Biochemist: A binder for bacterial L-asparaginase 1 must displace water from a surface that mixes greasy, polar and charged groups, and repay the hydrogen bonds it breaks. Which side chains suit that job?

The target sequence is MRHLTLITTGGTIEKTFNESSGAMENTHSVLPRMLRRIRLVDTRVNVIELMSKDSLLMTDDDRRRIADAVHAAGGGPGLVTESTGIVVLHGTDTLALTGEALHARFPEPRVPIILTGAMRPFEMTRSDALQNLTESLFAAGVLGPGVYCVAHGRALPFPGVEKDREARTFARRAGA

The starting minibinder is MKVTPFYSLGQDGNRSLFITVERVDPETGEETPRGFYKPLSPDERKSDFSDEELRLIAEEVLG

Co-folded model of the target and the binder:
């Protein structure tokens, strides 16, 4: 049995799109709808709503709070919980900053710690939200302990991950 | 002792609070956050719990 902890912090991956207003909304979480579309065998998923912030507005203290939640959920050494993997849903603009902070905090984590996000909301055509969530939930059961960005068919280990804004994806820095 | 509740939802729709507890170790001065789940009945919400209630729950669970 895999016990996955899903920590939400905001970002496009969990936003609904209201077609009548033409705006993205945080008042109706799309995450339960996405989870119901994902078939997981021998798996429990617990979602923790930690915060809801535009990642461009996140402070160092916000990233510390994310790291504290990851530790409390059993991500680092020194606290064993039932969690076998941790997935952090995060806005893509500064996801890499949070990933570097988590790697610095947990250089030898107890379980895989995965960050993911989406460039397009779930309800939009050609959205990457369901893809990246699904890949992250899978990766949390097969990757070894470490901090990773999982998106768009790839798992990129920290340190050395950055957002490639022109390609609208994530990549490793040269020499990383 | 600082106690912070977060709403948590299981994949089967079971609602709970994930409660984090920051305790200062009196011997080392370090804060090591701990966490646990408290199930919510259908009528309960995060806002229904005062800070004092959360501290009492944390003390019962963590000793």
């Amino acid at each position: 049995m895999r016990h996955l902890t899903l920590i939400t912090t905001g970002g496009t991956i969990e936003k609904t799109f209201n077609e009548s207003s033409g705006a993205m909304e945080n008042t109706h979480s799309v995450l339960p709808r996405m989870l119901r579309r994902i078939r997981l065998v021998d798996t429990r998923v617990n979602v923790i709503e930690l915060m809801s912030k535009d990642s461009l507005l996140m402070t160092d203290d916000d990233r510390r709070r994310i790291a504290d939640a990851v530790h409390a959920a059993g991500g680092g050494p020194g606290l064993v919980t039932e969690s076998t993997g941790i997935v952090v849903l995060h806005g893509t603009d500064t996801l890499a900053l949070t990933g570097e902070a988590l790697h610095a905090r947990f250089p030898e984590p107890r379980v895989p710690i995965i960050l993911t996000g989406a460039m397009r909301p779930f309800e939009m055509t050609r959205s990457d939200a369901l893809q990246n969530l699904t890949e992250s939930l899978f990766a949390a059961g097969v990757l070894g302990p470490g901090v990773y960005c999982v998106a768009h068919g790839r798992a990129l280990p920290f340190p050395g991950v950055e957002k490639d804004r022109e390609a609208r994806t994530f990549a490793r820095r040269a020499g990383a | 002792m600082k106690v912070t509740p977060f709403y948590s939802l299981g994949q089967d729709g079971n609602r709970s609070l994930f409660i984090t507890v920051e305790r200062v170790d009196p011997e080392t001065g370090e804060e090591t956050p701990r966490g646990f789940y408290k199930p919510l009945s259908p009528d309960e919400r995060k806002s229904d719990f005062s800070d004092e209630e959360l501290r009492l729950i944390a003390e019962e669970v963590l000793g």

Structural biologist: All structures and effects here are computed from predicted complexes and their interfaces, not measured.

Biochemist: What does binder Tyr37 to Leu do in the third strand?

Structural biologist: The starting parent has no reliable placement, so Tyr37 has no assignable contacts. The mutation is predicted to weaken binding. The mutant's placement is also uncertain, leaving the cause unknown.

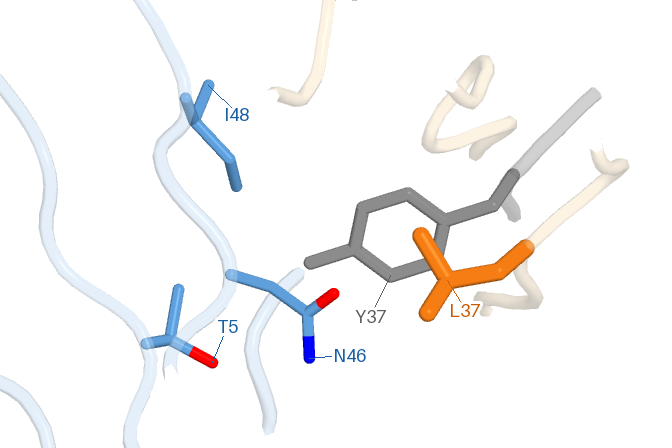
Tyr37 to Leu, with the old side chain gray, the new orange, and target Thr5, Asn46 and Ile48 blue. The close-ups each come from a single predicted structure, whose polar contacts are dashed; the discussion ignores those that don't recur across predictions.

Biochemist: And Pro33 to Arg with Gly35 to Phe, on that strand?

Structural biologist: Neither old residue has known partners. Predicted binding weakens, with no trustworthy complex to explain why.

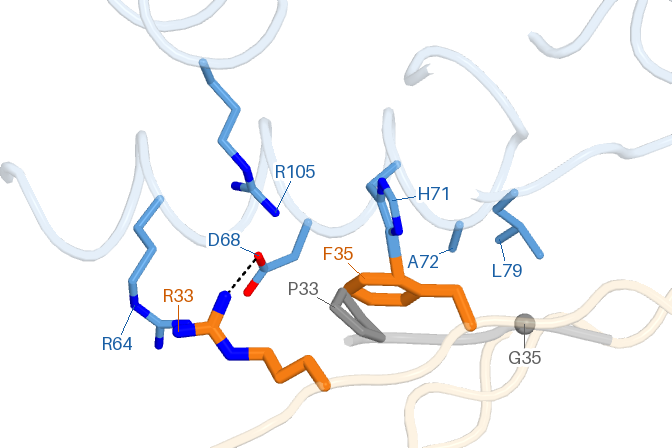
Pro33 to Arg and Gly35 to Phe, with target Asp68, His71 and Ala72.

Biochemist: What about Gly35 to Leu alone?

Structural biologist: From the same unplaced parent, this too is predicted to weaken binding. Its contacts remain unresolved.

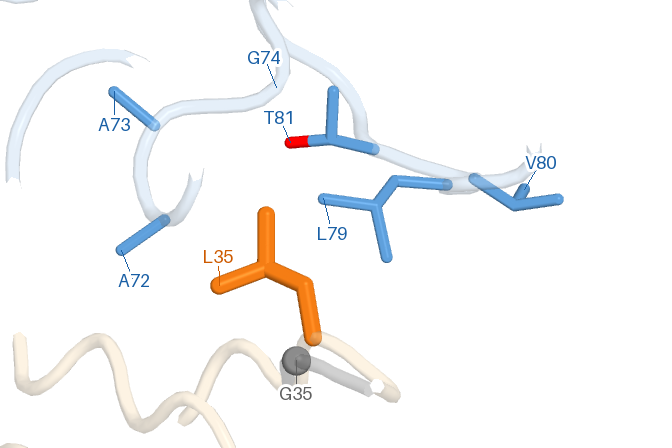
Gly35 to Leu, with the old binder overlaid on the new pose near target Ala72, Ala73 and Val80.

Biochemist: Suppose Ser8 to Tyr, in the first strand, accompanies Tyr37 to Leu?

Structural biologist: Ser8's partners are equally unclear. The pair is expected to weaken binding and gives no dependable placement, so the start remains the parent.

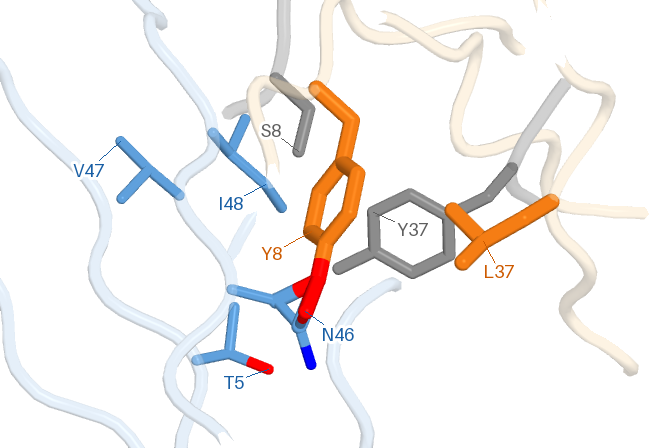
Ser8 to Tyr and Tyr37 to Leu, with target Asn46, Val47 and Ile48.

Biochemist: How about the neighboring Leu9 to Tyr?

Structural biologist: Leu9 has no assignable contacts either. This mutation is predicted to strengthen binding greatly, and the mutant becomes the parent. Tyr9 lies against target Pro32, Val47 and Glu49, and its backbone hydrogen-bonds to Val47's. The broad ring probably anchors the binder where a target helix meets a strand, helping the backbones pair.

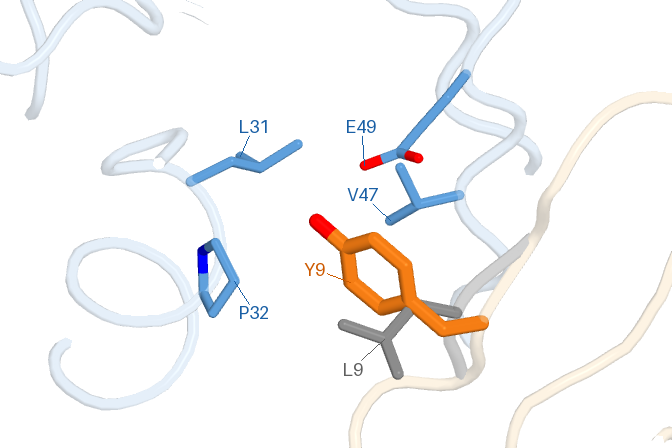
Leu9 to Tyr, with target Pro32, Val47 and Glu49.

Biochemist: What happens with Gly10 to Asp and Pro33 to Ile?

Structural biologist: Gly10 grazes target Val45 and Asn46, while Pro33 rests on target Asp68 and His71, its backbone hydrogen-bonding to His71. Modelled binding strengthens, and both mutations carry forward. Asp10 stays peripheral, whereas Ile33 keeps proline's contacts and adds target Ala72. Fuller coverage of that helix may help, but neither mutation is isolated.

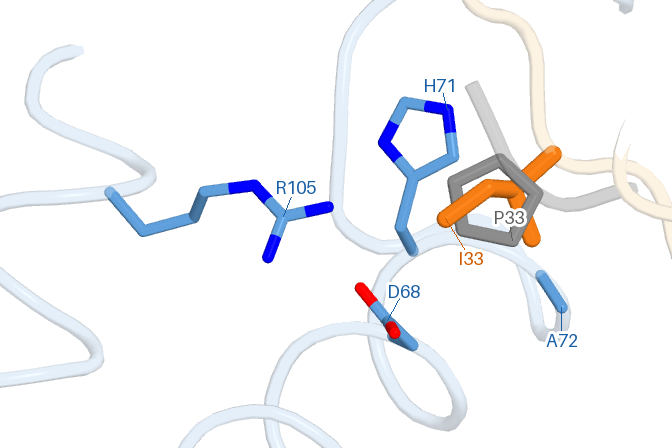
Pro33 to Ile, with target Asp68, His71 and Ala72.

Biochemist: And Tyr7 to Asn with Thr20 to Ile?

Structural biologist: Tyr7 pairs backbones with target Glu49, and Thr20, in the second strand, just brushes target Ala72. Together they are predicted to strengthen binding, giving a new parent. Asn7 preserves the backbone bond, and Ile20 settles against target Ala69 and Ala72. A nonpolar side chain plausibly suits those methyl groups, though Asn7 may contribute.

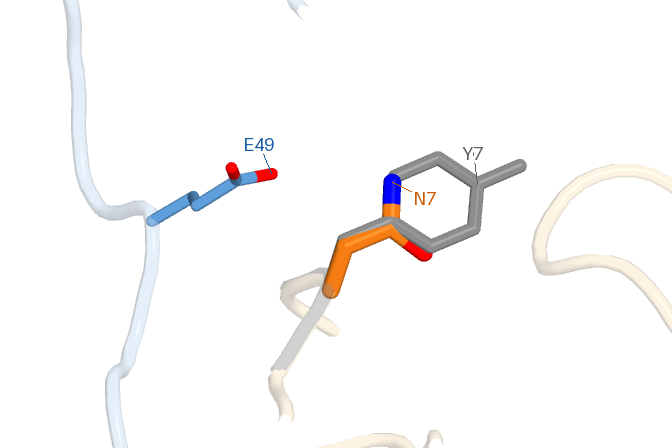
Tyr7 to Asn, with target Glu49.

Biochemist: What of Ile20 to Val with Phe36 to Arg?

Structural biologist: Ile20 covers those alanines, while third-strand Phe36 has no consistent target partner. Binding is predicted to weaken. Val20 keeps Ala72 but loses Ala69, and Arg36 finds no lasting contact. Shorter reach is a likely cause, although the arginine could also matter.

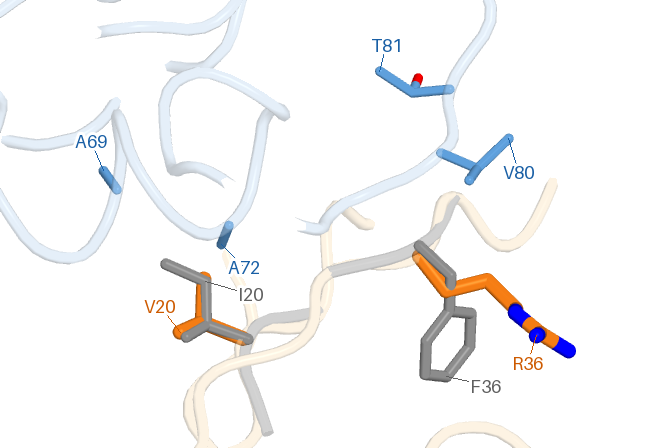
Ile20 to Val and Phe36 to Arg, with target Ala69, Ala72 and Val80.

Biochemist: How does Tyr9 to His fare with Phe36 to Gln?

Structural biologist: Tyr9 spans target Pro32, Val47 and Glu49, and Phe36 is unengaged. The prediction is weaker binding. His9 retains only Val47, including the backbone bond, and Gln36 gains nothing. The smaller, more polar ring probably covers this patch poorly, though the mutations are not separated.

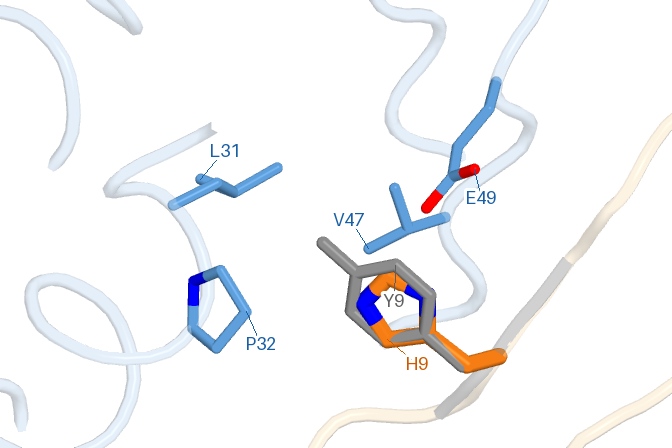
Tyr9 to His, with target Pro32, Val47 and Glu49.

Biochemist: And Phe18 to Val, in the second strand?

Structural biologist: Phe18 bridges Ile48 on the target's strand and Ala72 and Ala73 on its helix. This mutation is predicted to weaken binding sharply. Val18 reaches only Ile48, and binder Ile33 loses Ala72 too. Valine seems too small to fill the hydrophobic space between strand and helix.

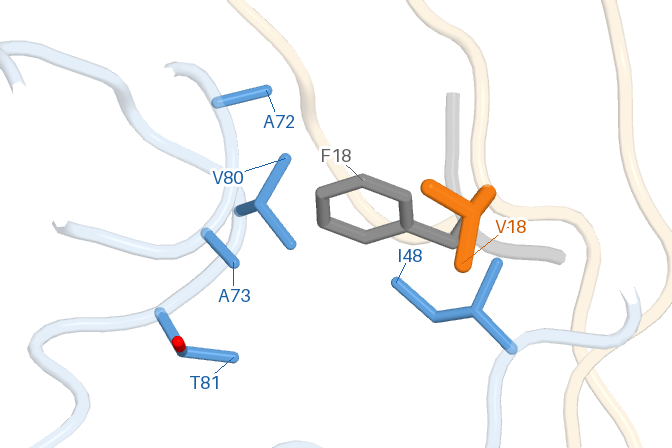
Phe18 to Val, with target Ile48, Ala72 and Ala73.

Biochemist: What does Ile33 to Leu do?

Structural biologist: Ile33 contacts target Asp68, His71 and Ala72. Predicted binding is essentially unchanged, so the parent stays. Leu33 loses Ala72 but keeps the others, with a backbone hydrogen bond to His71, while binder Phe36 picks up target Val80. Either aliphatic shape apparently serves.

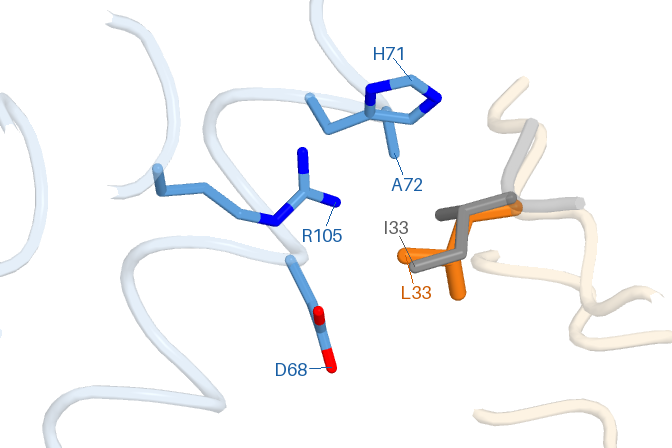
Ile33 to Leu, with target Asp68, His71 and Ala72.

Biochemist: What about Asp10 to Val with Ile33 to His?

Structural biologist: Asp10 skims target Val45 and Asn46, and Ile33 sits on that same helix patch. The pair is computed to weaken binding. Val10 meets target Arg44, and His33 adds a hydrogen bond to target Asp68. Binder Ser8 gains target Ile48 but loses its hydrogen bond to Val47, while binder Phe6 and Tyr9 lose target Ile48 and Pro32, respectively. Disturbing the first strand may outweigh the gains.

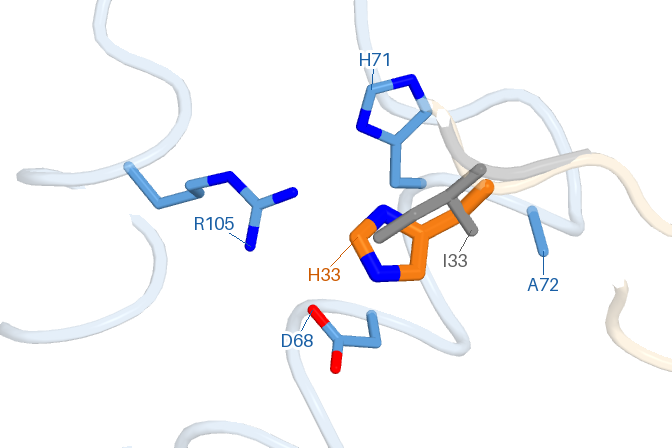
Ile33 to His, with target Asp68, His71 and Ala72.

Biochemist: And Phe6 to His with Glu53 to Val?

Structural biologist: Phe6 leans on target Ile48 and Leu50, whereas Glu53, in the binder's helix, has no persistent contact. Expected binding holds about level, and neither mutation is kept. His6 touches only Leu50, and Val53 remains uninvolved. A ring that reaches Leu50 may suffice.

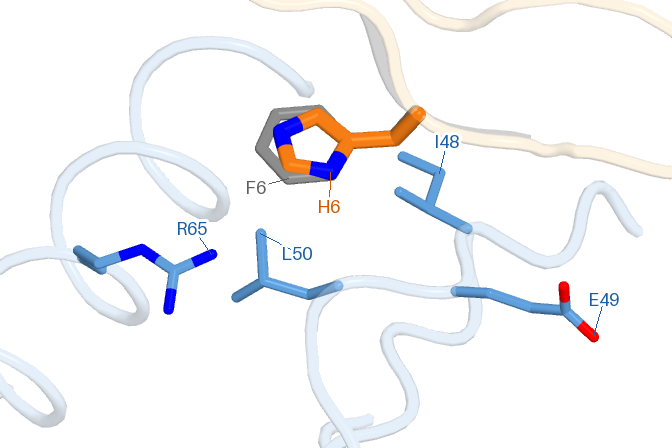
Phe6 to His, with target Ile48 and Leu50.

Biochemist: How about Phe6 to Gly with Gly35 to Ile?

Structural biologist: Phe6 covers that hydrophobic pair, and Gly35 scarcely reaches target Ala72. Predicted binding weakens greatly. The binder sits differently, with Gly6 grazing target Val47 and Ile35 grazing target Glu82. Losing the ring, adding bulk at position 35, or both could be responsible.

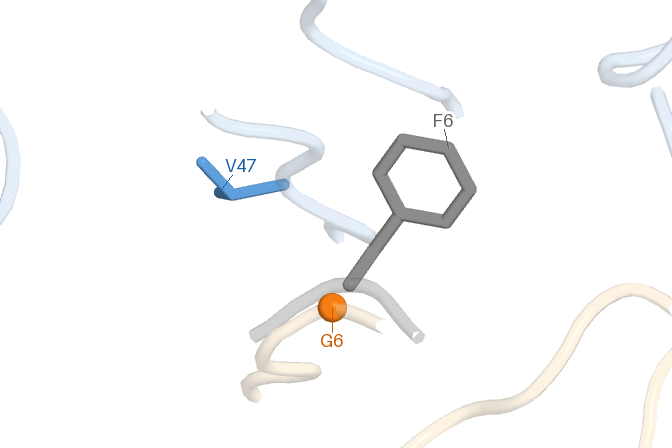
Phe6 to Gly, with the old binder overlaid on the new pose near target Val47.

Biochemist: What follows from Ser8 to Ile with Ile33 to Leu?

Structural biologist: Ser8 hydrogen-bonds to target Val47's backbone, and Ile33 lies on target Asp68, His71 and Ala72. This combination is predicted to weaken binding severely. Ile8 presses against target Asn46, Val47 and Ile48, Leu33 keeps the helix contacts and bonds to His71, and binder Glu22 no longer sits near the like-charged Asp68. Since Leu33 alone is neutral, Ile8 is the likely cause. Added packing apparently cannot replace a small hydroxyl that satisfies the target's backbone.

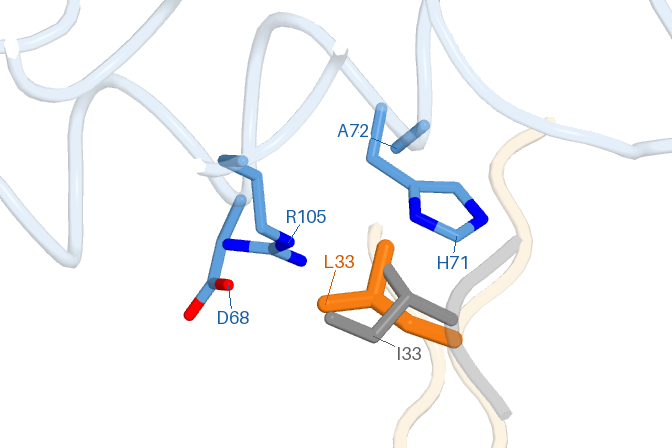
Ile33 to Leu, with target Asp68, His71 and Ala72.

Biochemist: And Arg34 to Pro, in the third strand?

Structural biologist: Arg34 makes only glancing contact with target Ala72. Modelled binding is about the same, and the parent stays. Pro34 is similarly marginal, which may explain the tolerance, although binder Ile33 loses Ala72.

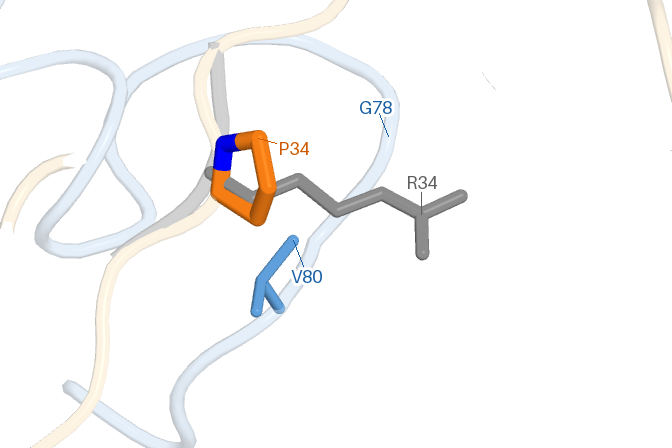
Arg34 to Pro, with target Gly78 and Val80.

Biochemist: Which design ranks best overall?

Structural biologist: The one carrying Tyr7 to Asn, Leu9 to Tyr, Gly10 to Asp, Thr20 to Ile and Pro33 to Ile. It has a confidently modelled interface and is predicted to bind far more strongly than the start.

Its sequence is MKVTPFNSYDQDGNRSLFIIVERVDPETGEETIRGFYKPLSPDERKSDFSDEELRLIAEEVLG

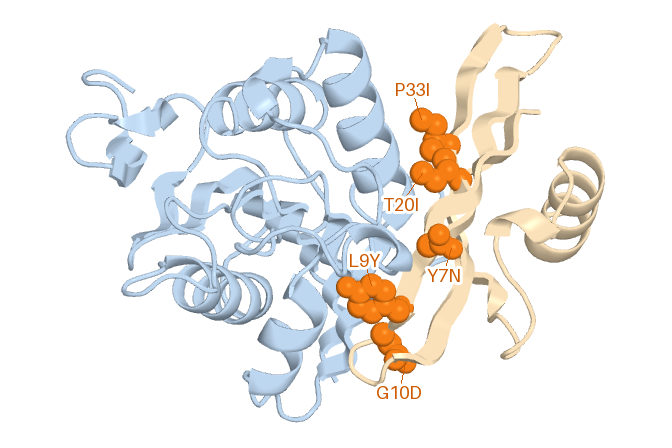
The final complex, with the target pale blue, the binder pale orange and side chains that differ from the start as orange spheres.

Biochemist: So what does this target want from a binder?

Structural biologist: The predictions favor pairing with its exposed strand, through backbone bonds from binder Asn7, Tyr9 and Gln11 to target Glu49, Val47 and Val45. On the binder, they favor a small hydrogen-bonding serine at 8, large aromatics at 9 and 18, and probably a ring at 6, with Tyr37 resting on target Asn46. Against the target's helix, they lean toward isoleucine at binder position 20 and isoleucine or leucine at 33. They argue against shrinking Phe18 or making position 8 bulky and greasy and, less certainly because those mutations come in pairs, against trimming positions 9 and 20 or removing the ring at 6.